The target was a PTS EIIA type-4 domain-containing protein from Sulfobacillus.

Target sequence: MTGILLVSHSKQLAEGLAQLLHGVAGEDLLIETVGGMKTLGVDATMVLEGVDDLTDLGCTTILIFGDLGSAFLAAETARDLMQGSVDIRVVDAPFVEGSLAACMVLSMGSSAEEAITAAEEAYQIRKR

Starting nanobody, numbered sequentially along the chain: EVQLVESGGGLVQAGGSLRLSCVASGITLDGGIVAWYRQPPGNERDWVATIFKSRTGYADSVKGRFTVSRDNAKNTLYLQMNSLEPEDTATYYCWDYAGNIWGQGTLVTVSS

All structures and effects on binding described here were computed rather than measured.

The first design combined I33A, F52R and G57T in the binder, and was predicted to be a large setback. In the starting nanobody, which served as the baseline, I33 in CDR1 lay against target A44, T45 and L48, and F52 in CDR2 against target T45, L48 and E49. Binder G57 only grazed the target. The variant could not be placed reliably, perhaps because shrinking one hydrophobic side chain and charging another left target L48 poorly covered.

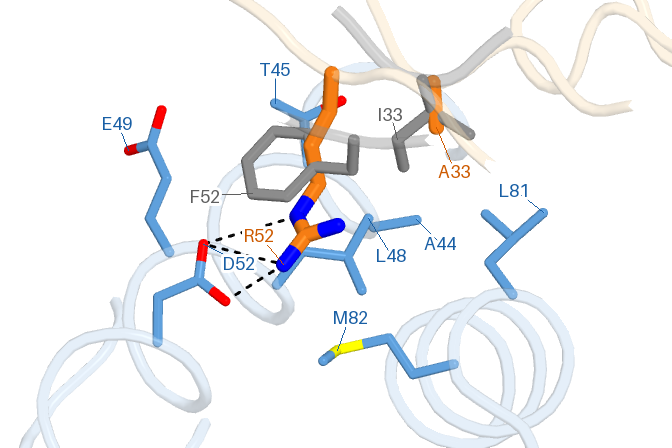
Binder F52R and I33A near target A44, T45, L48 and E49, with old side chains in gray, new ones in orange and target residues in blue. In every panel, a dashed line is a polar contact in that particular model; the discussion ignores those that don't recur across predictions.

With T50V, F52T and Y58W in place, predicted engagement of the target was far worse than for the baseline. Binder T50 had hydrogen-bonded to the backbone of target L81 and touched L81 and M82, while binder Y58 had formed a backbone-to-backbone hydrogen bond with target Q83. Valine lacks threonine's hydroxyl, and threonine offers much less surface than phenylalanine. Either loss may have contributed, but no dependable complex emerged to show which.

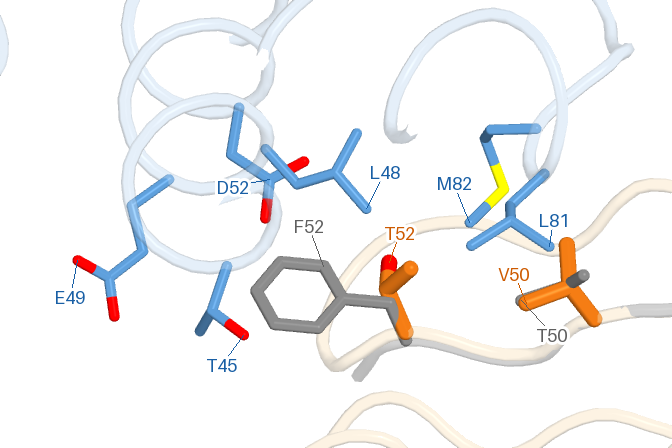
Binder F52T and T50V, overlaid on the baseline pose, near target L48, E49, L81 and M82.

Introducing I33D, T50L and K53H sharply lowered predicted affinity and left the binding mode uncertain. Aspartate put a charge where binder I33 had met a largely nonpolar patch, and leucine replaced the hydroxyl at position 50 with bulk. Binder K53 had only brushed target E49 and D52, but histidine would have removed most of the positive charge near those acids.

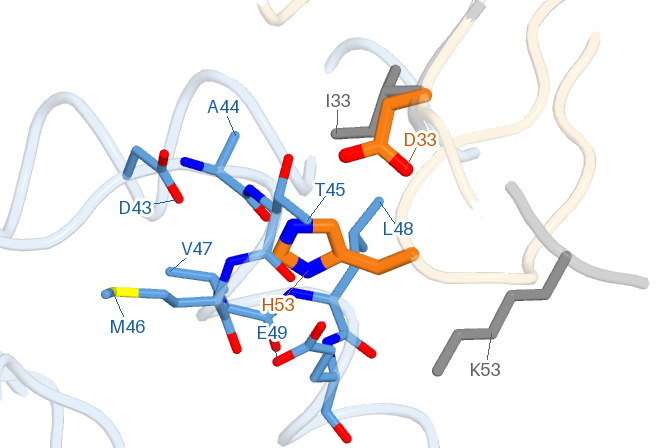
Binder K53H and I33D, overlaid on the baseline pose, near target A44, T45, L48 and E49.

Once T50A alone was introduced, the nanobody became a much weaker binder in the prediction. Alanine still touched target L81 but lost the hydrogen bond to its backbone and the contact with M82. Elsewhere, binder Y58 lost its backbone bond to target Q83, and binder R55 and W95 lost contact with target M82 and L81, respectively. A new salt bridge from binder K53 to target D52 and a hydrogen bond from binder T56 to the backbone of target S85 evidently did not compensate.

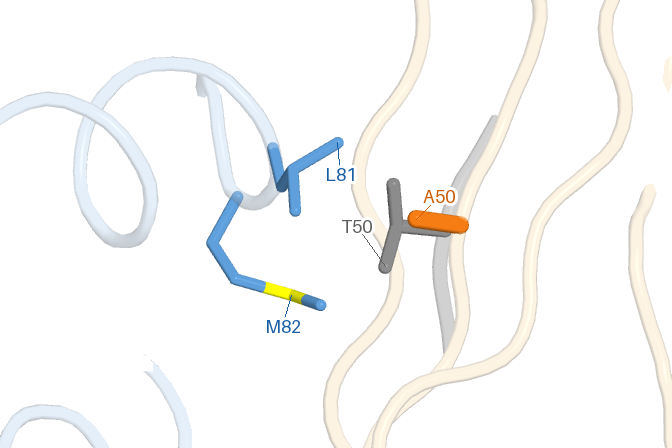
Binder T50A beside target L81 and M82.

The G31D and K53R variant showed better predicted binding and became the baseline. Where lysine had scarcely reached the target, binder R53 formed salt bridges with target E49 and D52. Binder D31 in CDR1 made no persistent contact, and binder F52 lost touch with target T45, now lying against L48, E49 and M82. Arginine's broad, charged guanidinium group suits neighbouring carboxylates and was the likelier source of the gain, although the substitutions were not tested separately.

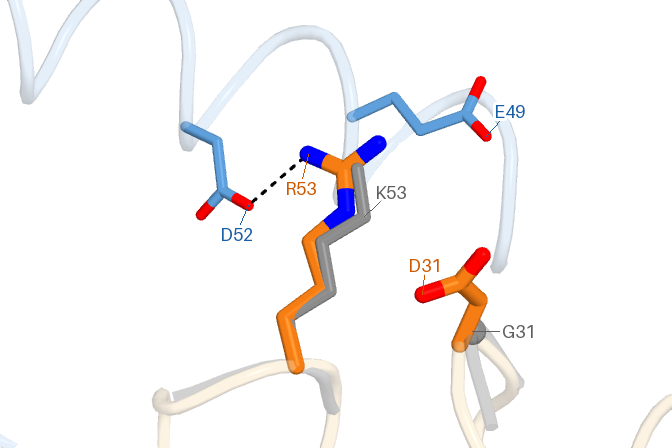
Binder K53R and G31D, with target E49 and D52.

R55Y, on its own, was a large predicted setback. Binder R55 in CDR2 had formed a salt bridge with target D52, hydrogen-bonded to target T55 and rested against target T55 and M82. Tyrosine could supply nonpolar surface and a hydroxyl but no positive charge, which may explain why the variant found no well-defined position on the target.

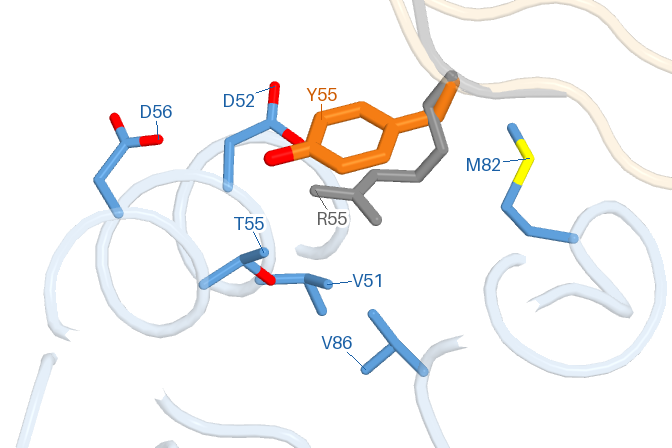
Binder R55Y, overlaid on the baseline pose, near target D52, T55 and M82.

With F52L and R53N in place, the target was predicted to be engaged far less well than by the baseline. Leucine kept binder position 52 hydrophobic but lacked the flat ring that had covered target L48, E49 and M82. Neutral asparagine could not reproduce the salt bridges of binder R53. No reliable complex was obtained, and the two effects could not be separated.

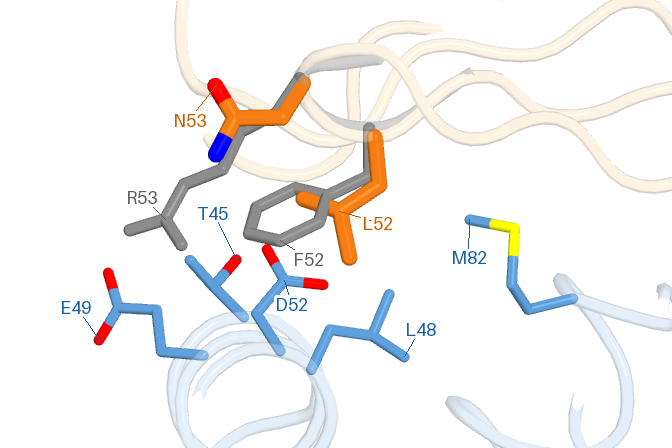
Binder F52L and R53N, overlaid on the baseline pose, near target L48, E49, D52 and M82.

Introducing T50A into the baseline carrying D31 and R53 raised predicted affinity, and the substitution was carried forward. As before, alanine kept contact with target L81 while giving up the hydrogen bond and the contact with M82. This time, however, the neighbouring contacts survived, and binder R55 gained one with target S85. The same substitution thus had opposite outcomes in two backgrounds. Binder R53 may have steadied the loop enough to make the hydroxyl dispensable, though the contacts did not clearly explain why alanine did better.

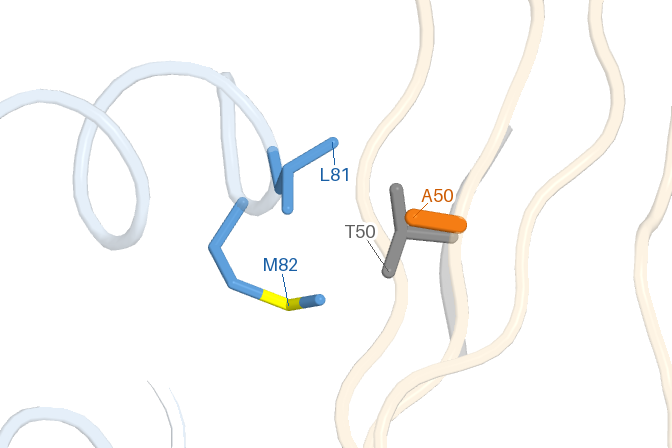
Binder T50A in the D31 and R53 background, beside target L81 and M82.

Once I51V, F52M and Y97A were introduced, the nanobody was expected to bind much more weakly, and its placement became unreliable. Binder I51 had made only marginal contact with target M82. Binder Y97 in CDR3, by contrast, had lain against target D43 and A44 and hydrogen-bonded to the A44 backbone. Reducing it to alanine while exchanging the ring of binder F52 for a flexible chain probably weakened both aromatic contact sites.

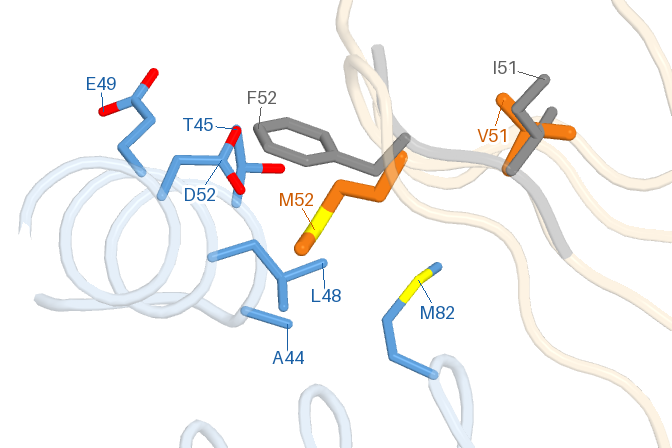
Binder F52M and I51V, overlaid on the baseline pose, near target L48, E49 and M82.

The F52S, R53S and T56I variant showed far poorer predicted binding, with no settled orientation. The small serines could be expected to replace neither the nonpolar surface of binder F52 nor the salt bridge that binder R53 made to target D52 in this baseline. Binder T56 had been only loosely associated with target M82, Q83 and S85, and the effect of isoleucine there was unresolved.

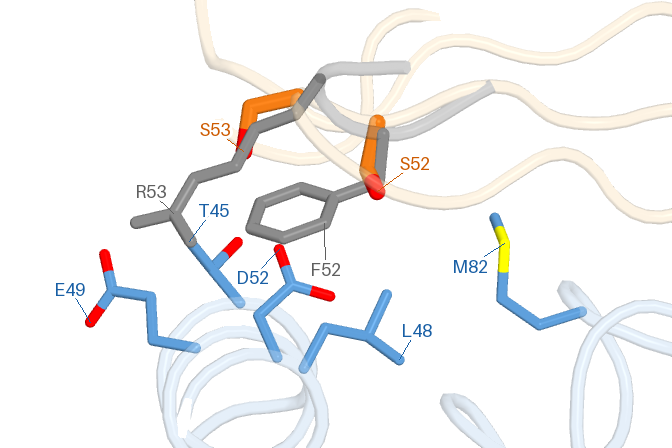
Binder F52S and R53S, overlaid on the baseline pose, near target L48, E49, D52 and M82.

R55N together with Y97K amounted to a large predicted setback. Asparagine was presumably too short, as well as uncharged, to link target D52, T55, M82 and S85 as binder R55 had. Lysine at binder position 97 might in principle have paired with target D43, but it sacrificed the ring beside target A44, and no credible complex resulted.

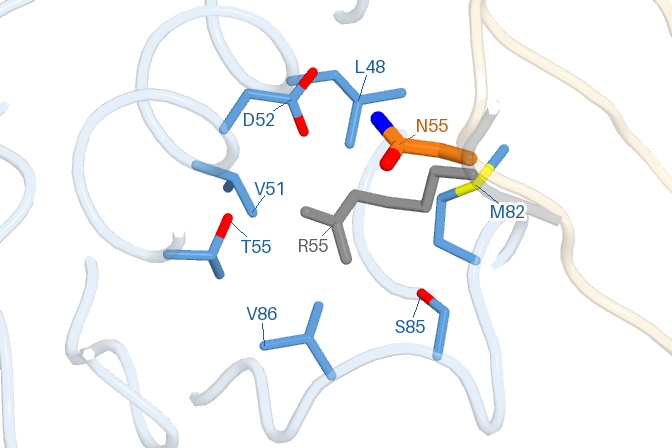
Binder R55N, overlaid on the baseline pose, near target D52, T55, M82 and S85.

With F52Y, R55Y and G57H in place, modelled engagement fell far below that of the baseline, and the pose was uncertain. R55Y had already been damaging alone and could have accounted for the result. Little could therefore be concluded about the added hydroxyl at binder position 52, or about histidine replacing a glycine at the fringe of target L81, M82 and Q83.

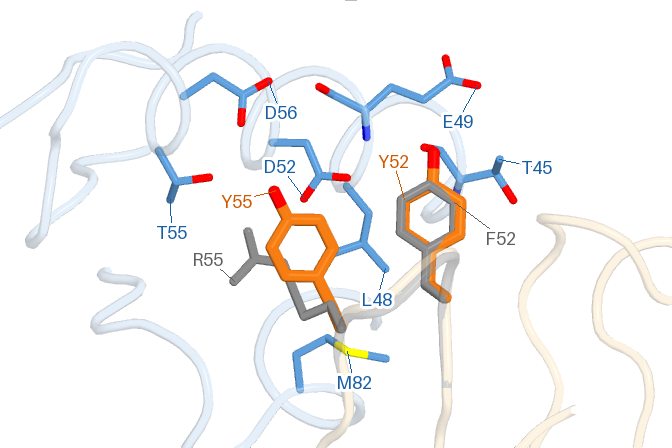
Binder F52Y and R55Y, overlaid on the baseline pose, near target L48, D52, T55 and M82.

Introducing F52Y, T56I and W95S greatly lowered predicted affinity, again without a trustworthy pose. Binder T56 and W95 had touched the target only lightly in this baseline, the latter at L81. The tyrosine hydroxyl may have fitted poorly near target L48 and M82, but removing a large tryptophan could also have disturbed the support for CDR3.

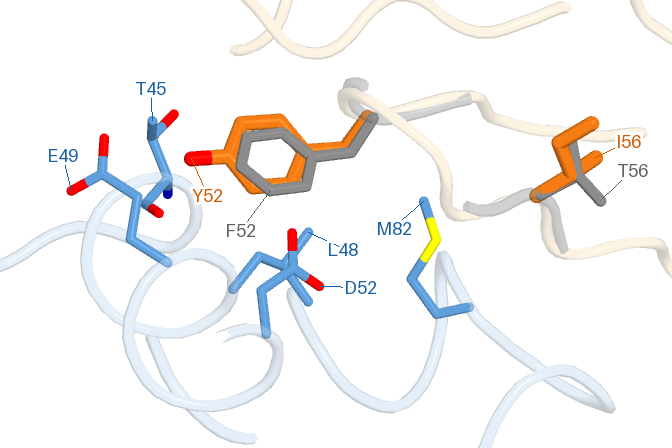
Binder F52Y and T56I, overlaid on the baseline pose, near target L48, E49 and M82.

Once I33T and F52R were introduced, the nanobody became a far weaker binder by prediction and could not be positioned with confidence. Both substitutions brought polar groups to side chains that had covered target L48. Any attraction between the new arginine and target E49 was apparently insufficient, consistent with the first design, which altered the same pair.

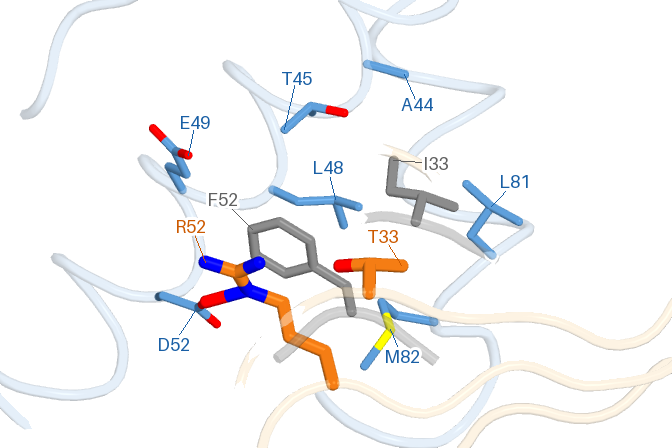
Binder F52R and I33T near target A44, T45, L48 and E49.

The R55K variant showed much poorer predicted binding and no dependable pose. This single substitution was informative because it preserved the positive charge. Binder R55 had paired with target D52, hydrogen-bonded to target T55 and lain along target M82 and S85. Lysine is shorter and lacks the planar array of hydrogen-bond donors, so the site appeared to require arginine's geometry as well as its charge.

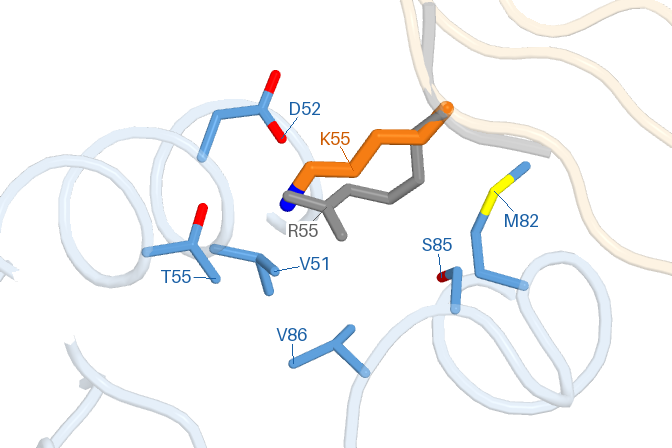
Binder R55K, overlaid on the baseline pose, near target D52, T55, M82 and S85.

The pairing of F52L and R55H was a large setback in the prediction, leaving the complex ill-defined. Histidine, short and mostly neutral, was unlikely to sustain the salt bridge from binder position 55 to target D52. Leucine again removed the aromatic ring beside target L48 and M82, though its own share of the loss was unknown.

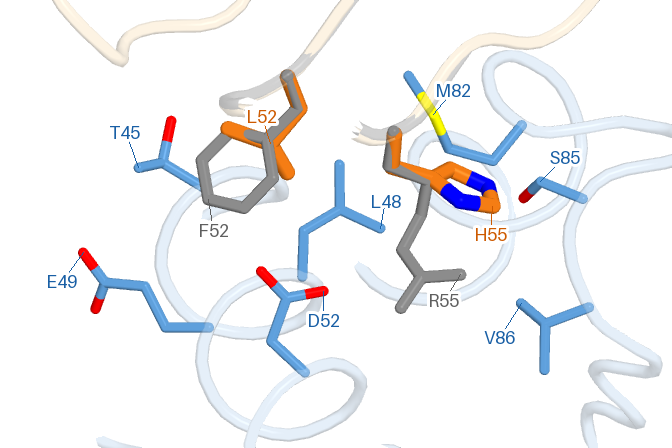
Binder R55H and F52L, overlaid on the baseline pose, near target L48, E49, D52 and M82.

With A50N, R55Y and Y97G in place, the target was expected to be engaged far worse than by the baseline. Asparagine added polar bulk where binder A50 had met target L81, tyrosine again displaced binder R55, and glycine removed the side chain that had covered target D43 and A44. No convincing arrangement was found, and R55Y alone might have been enough to cause this.

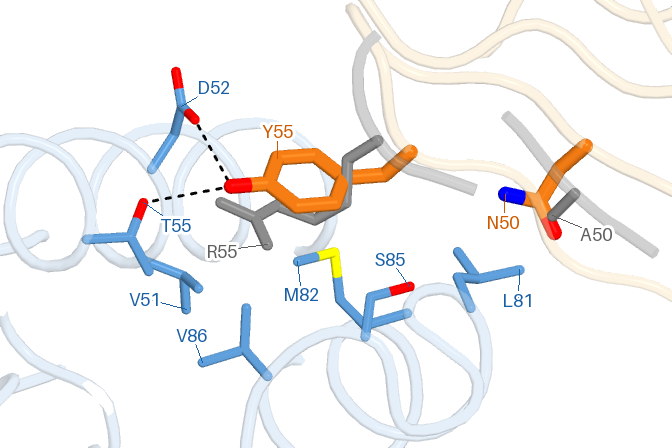
Binder R55Y and A50N near target D52, T55, L81 and M82.

Introducing A50S, S54R and T56K raised predicted affinity, and all were carried forward. Binder S50 kept the contact with target L81 and restored the hydrogen bond to its backbone, while binder D60 in the framework gained a hydrogen bond to target Q83. Binder R54 made no lasting contact, and binder K56 remained peripheral to target M82, Q83 and S85. Serine plausibly offered threonine's hydroxyl with less bulk, but the added positive charges may also have favored this acidic surface, so credit could not be assigned.

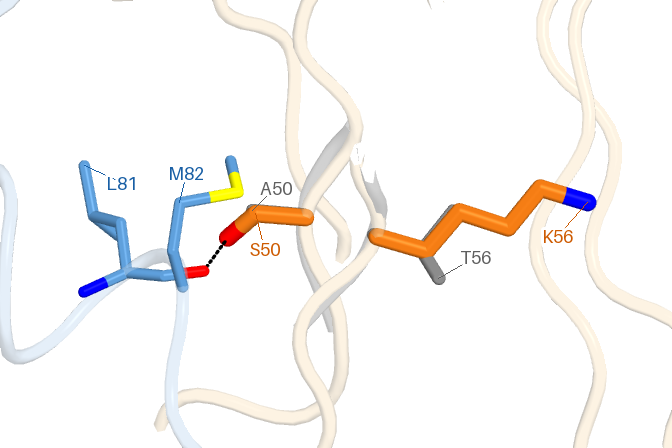
Binder A50S and T56K, with target L81 and M82.

Once S50Y, R55S and Y97F were introduced, the nanobody became a much weaker predicted binder with no reliable pose. Tyrosine probably crowded the space that binder S50 had occupied beside target L81, and serine removed the charge and reach of binder R55. Phenylalanine kept the ring at binder position 97 but lacked the hydroxyl that may have bonded to the backbone of target A44.

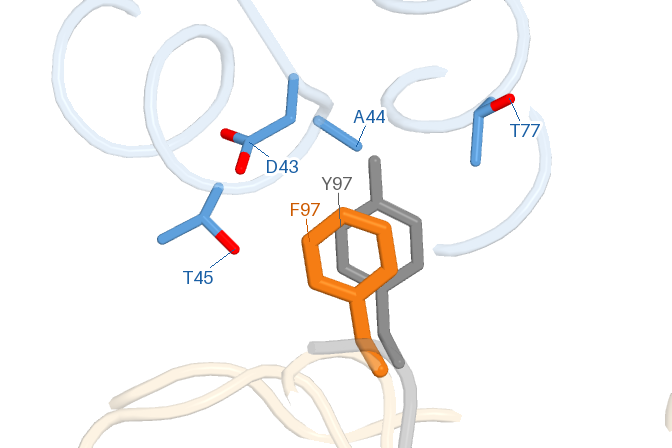
Binder Y97F, overlaid on the baseline pose, near target D43, A44 and T45.

The best design overall carried G31D, T50S, K53R, S54R and T56K relative to the start. It was predicted to bind far better than the starting nanobody, with a confidently modelled interface.

Final sequence: EVQLVESGGGLVQAGGSLRLSCVASGITLDDGIVAWYRQPPGNERDWVASIFRRRKGYADSVKGRFTVSRDNAKNTLYLQMNSLEPEDTATYYCWDYAGNIWGQGTLVTVSS

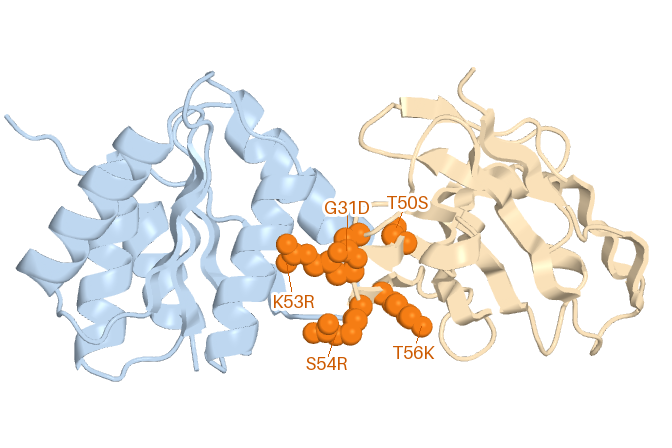
The final complex, with the target in pale blue, the binder in pale orange and side chains that differ from the start as orange spheres.

Taken together, the predictions favored a hydrophobic centre flanked by arginines. Binder I33 and F52 covered target L48 and its neighbours, W47 and W95 met target L81, and Y97 lay against target D43 and A44. Every design that replaced I33, F52, W95 or Y97 fared far worse, although always with other substitutions present. The firmest preference was for arginine at binder position 55, facing target D52 and T55, where even lysine was strongly disfavored. Arginine at binder position 53, pairing with target E49 and D52, also appeared favorable.

Beside target L81, the predictions favored a small residue at binder position 50: serine bonded to the target backbone in the best design, whereas the value of alanine depended on its background. Hydrogen bonds from binder Y58 and D60 to target Q83 completed the interface, and binder positions 31, 54 and 56 accepted charged residues while making little direct contact. The changes to avoid, on this computed evidence, were replacing either interface arginine, shrinking or polarizing the hydrophobic contacts, and adding bulk at position 50.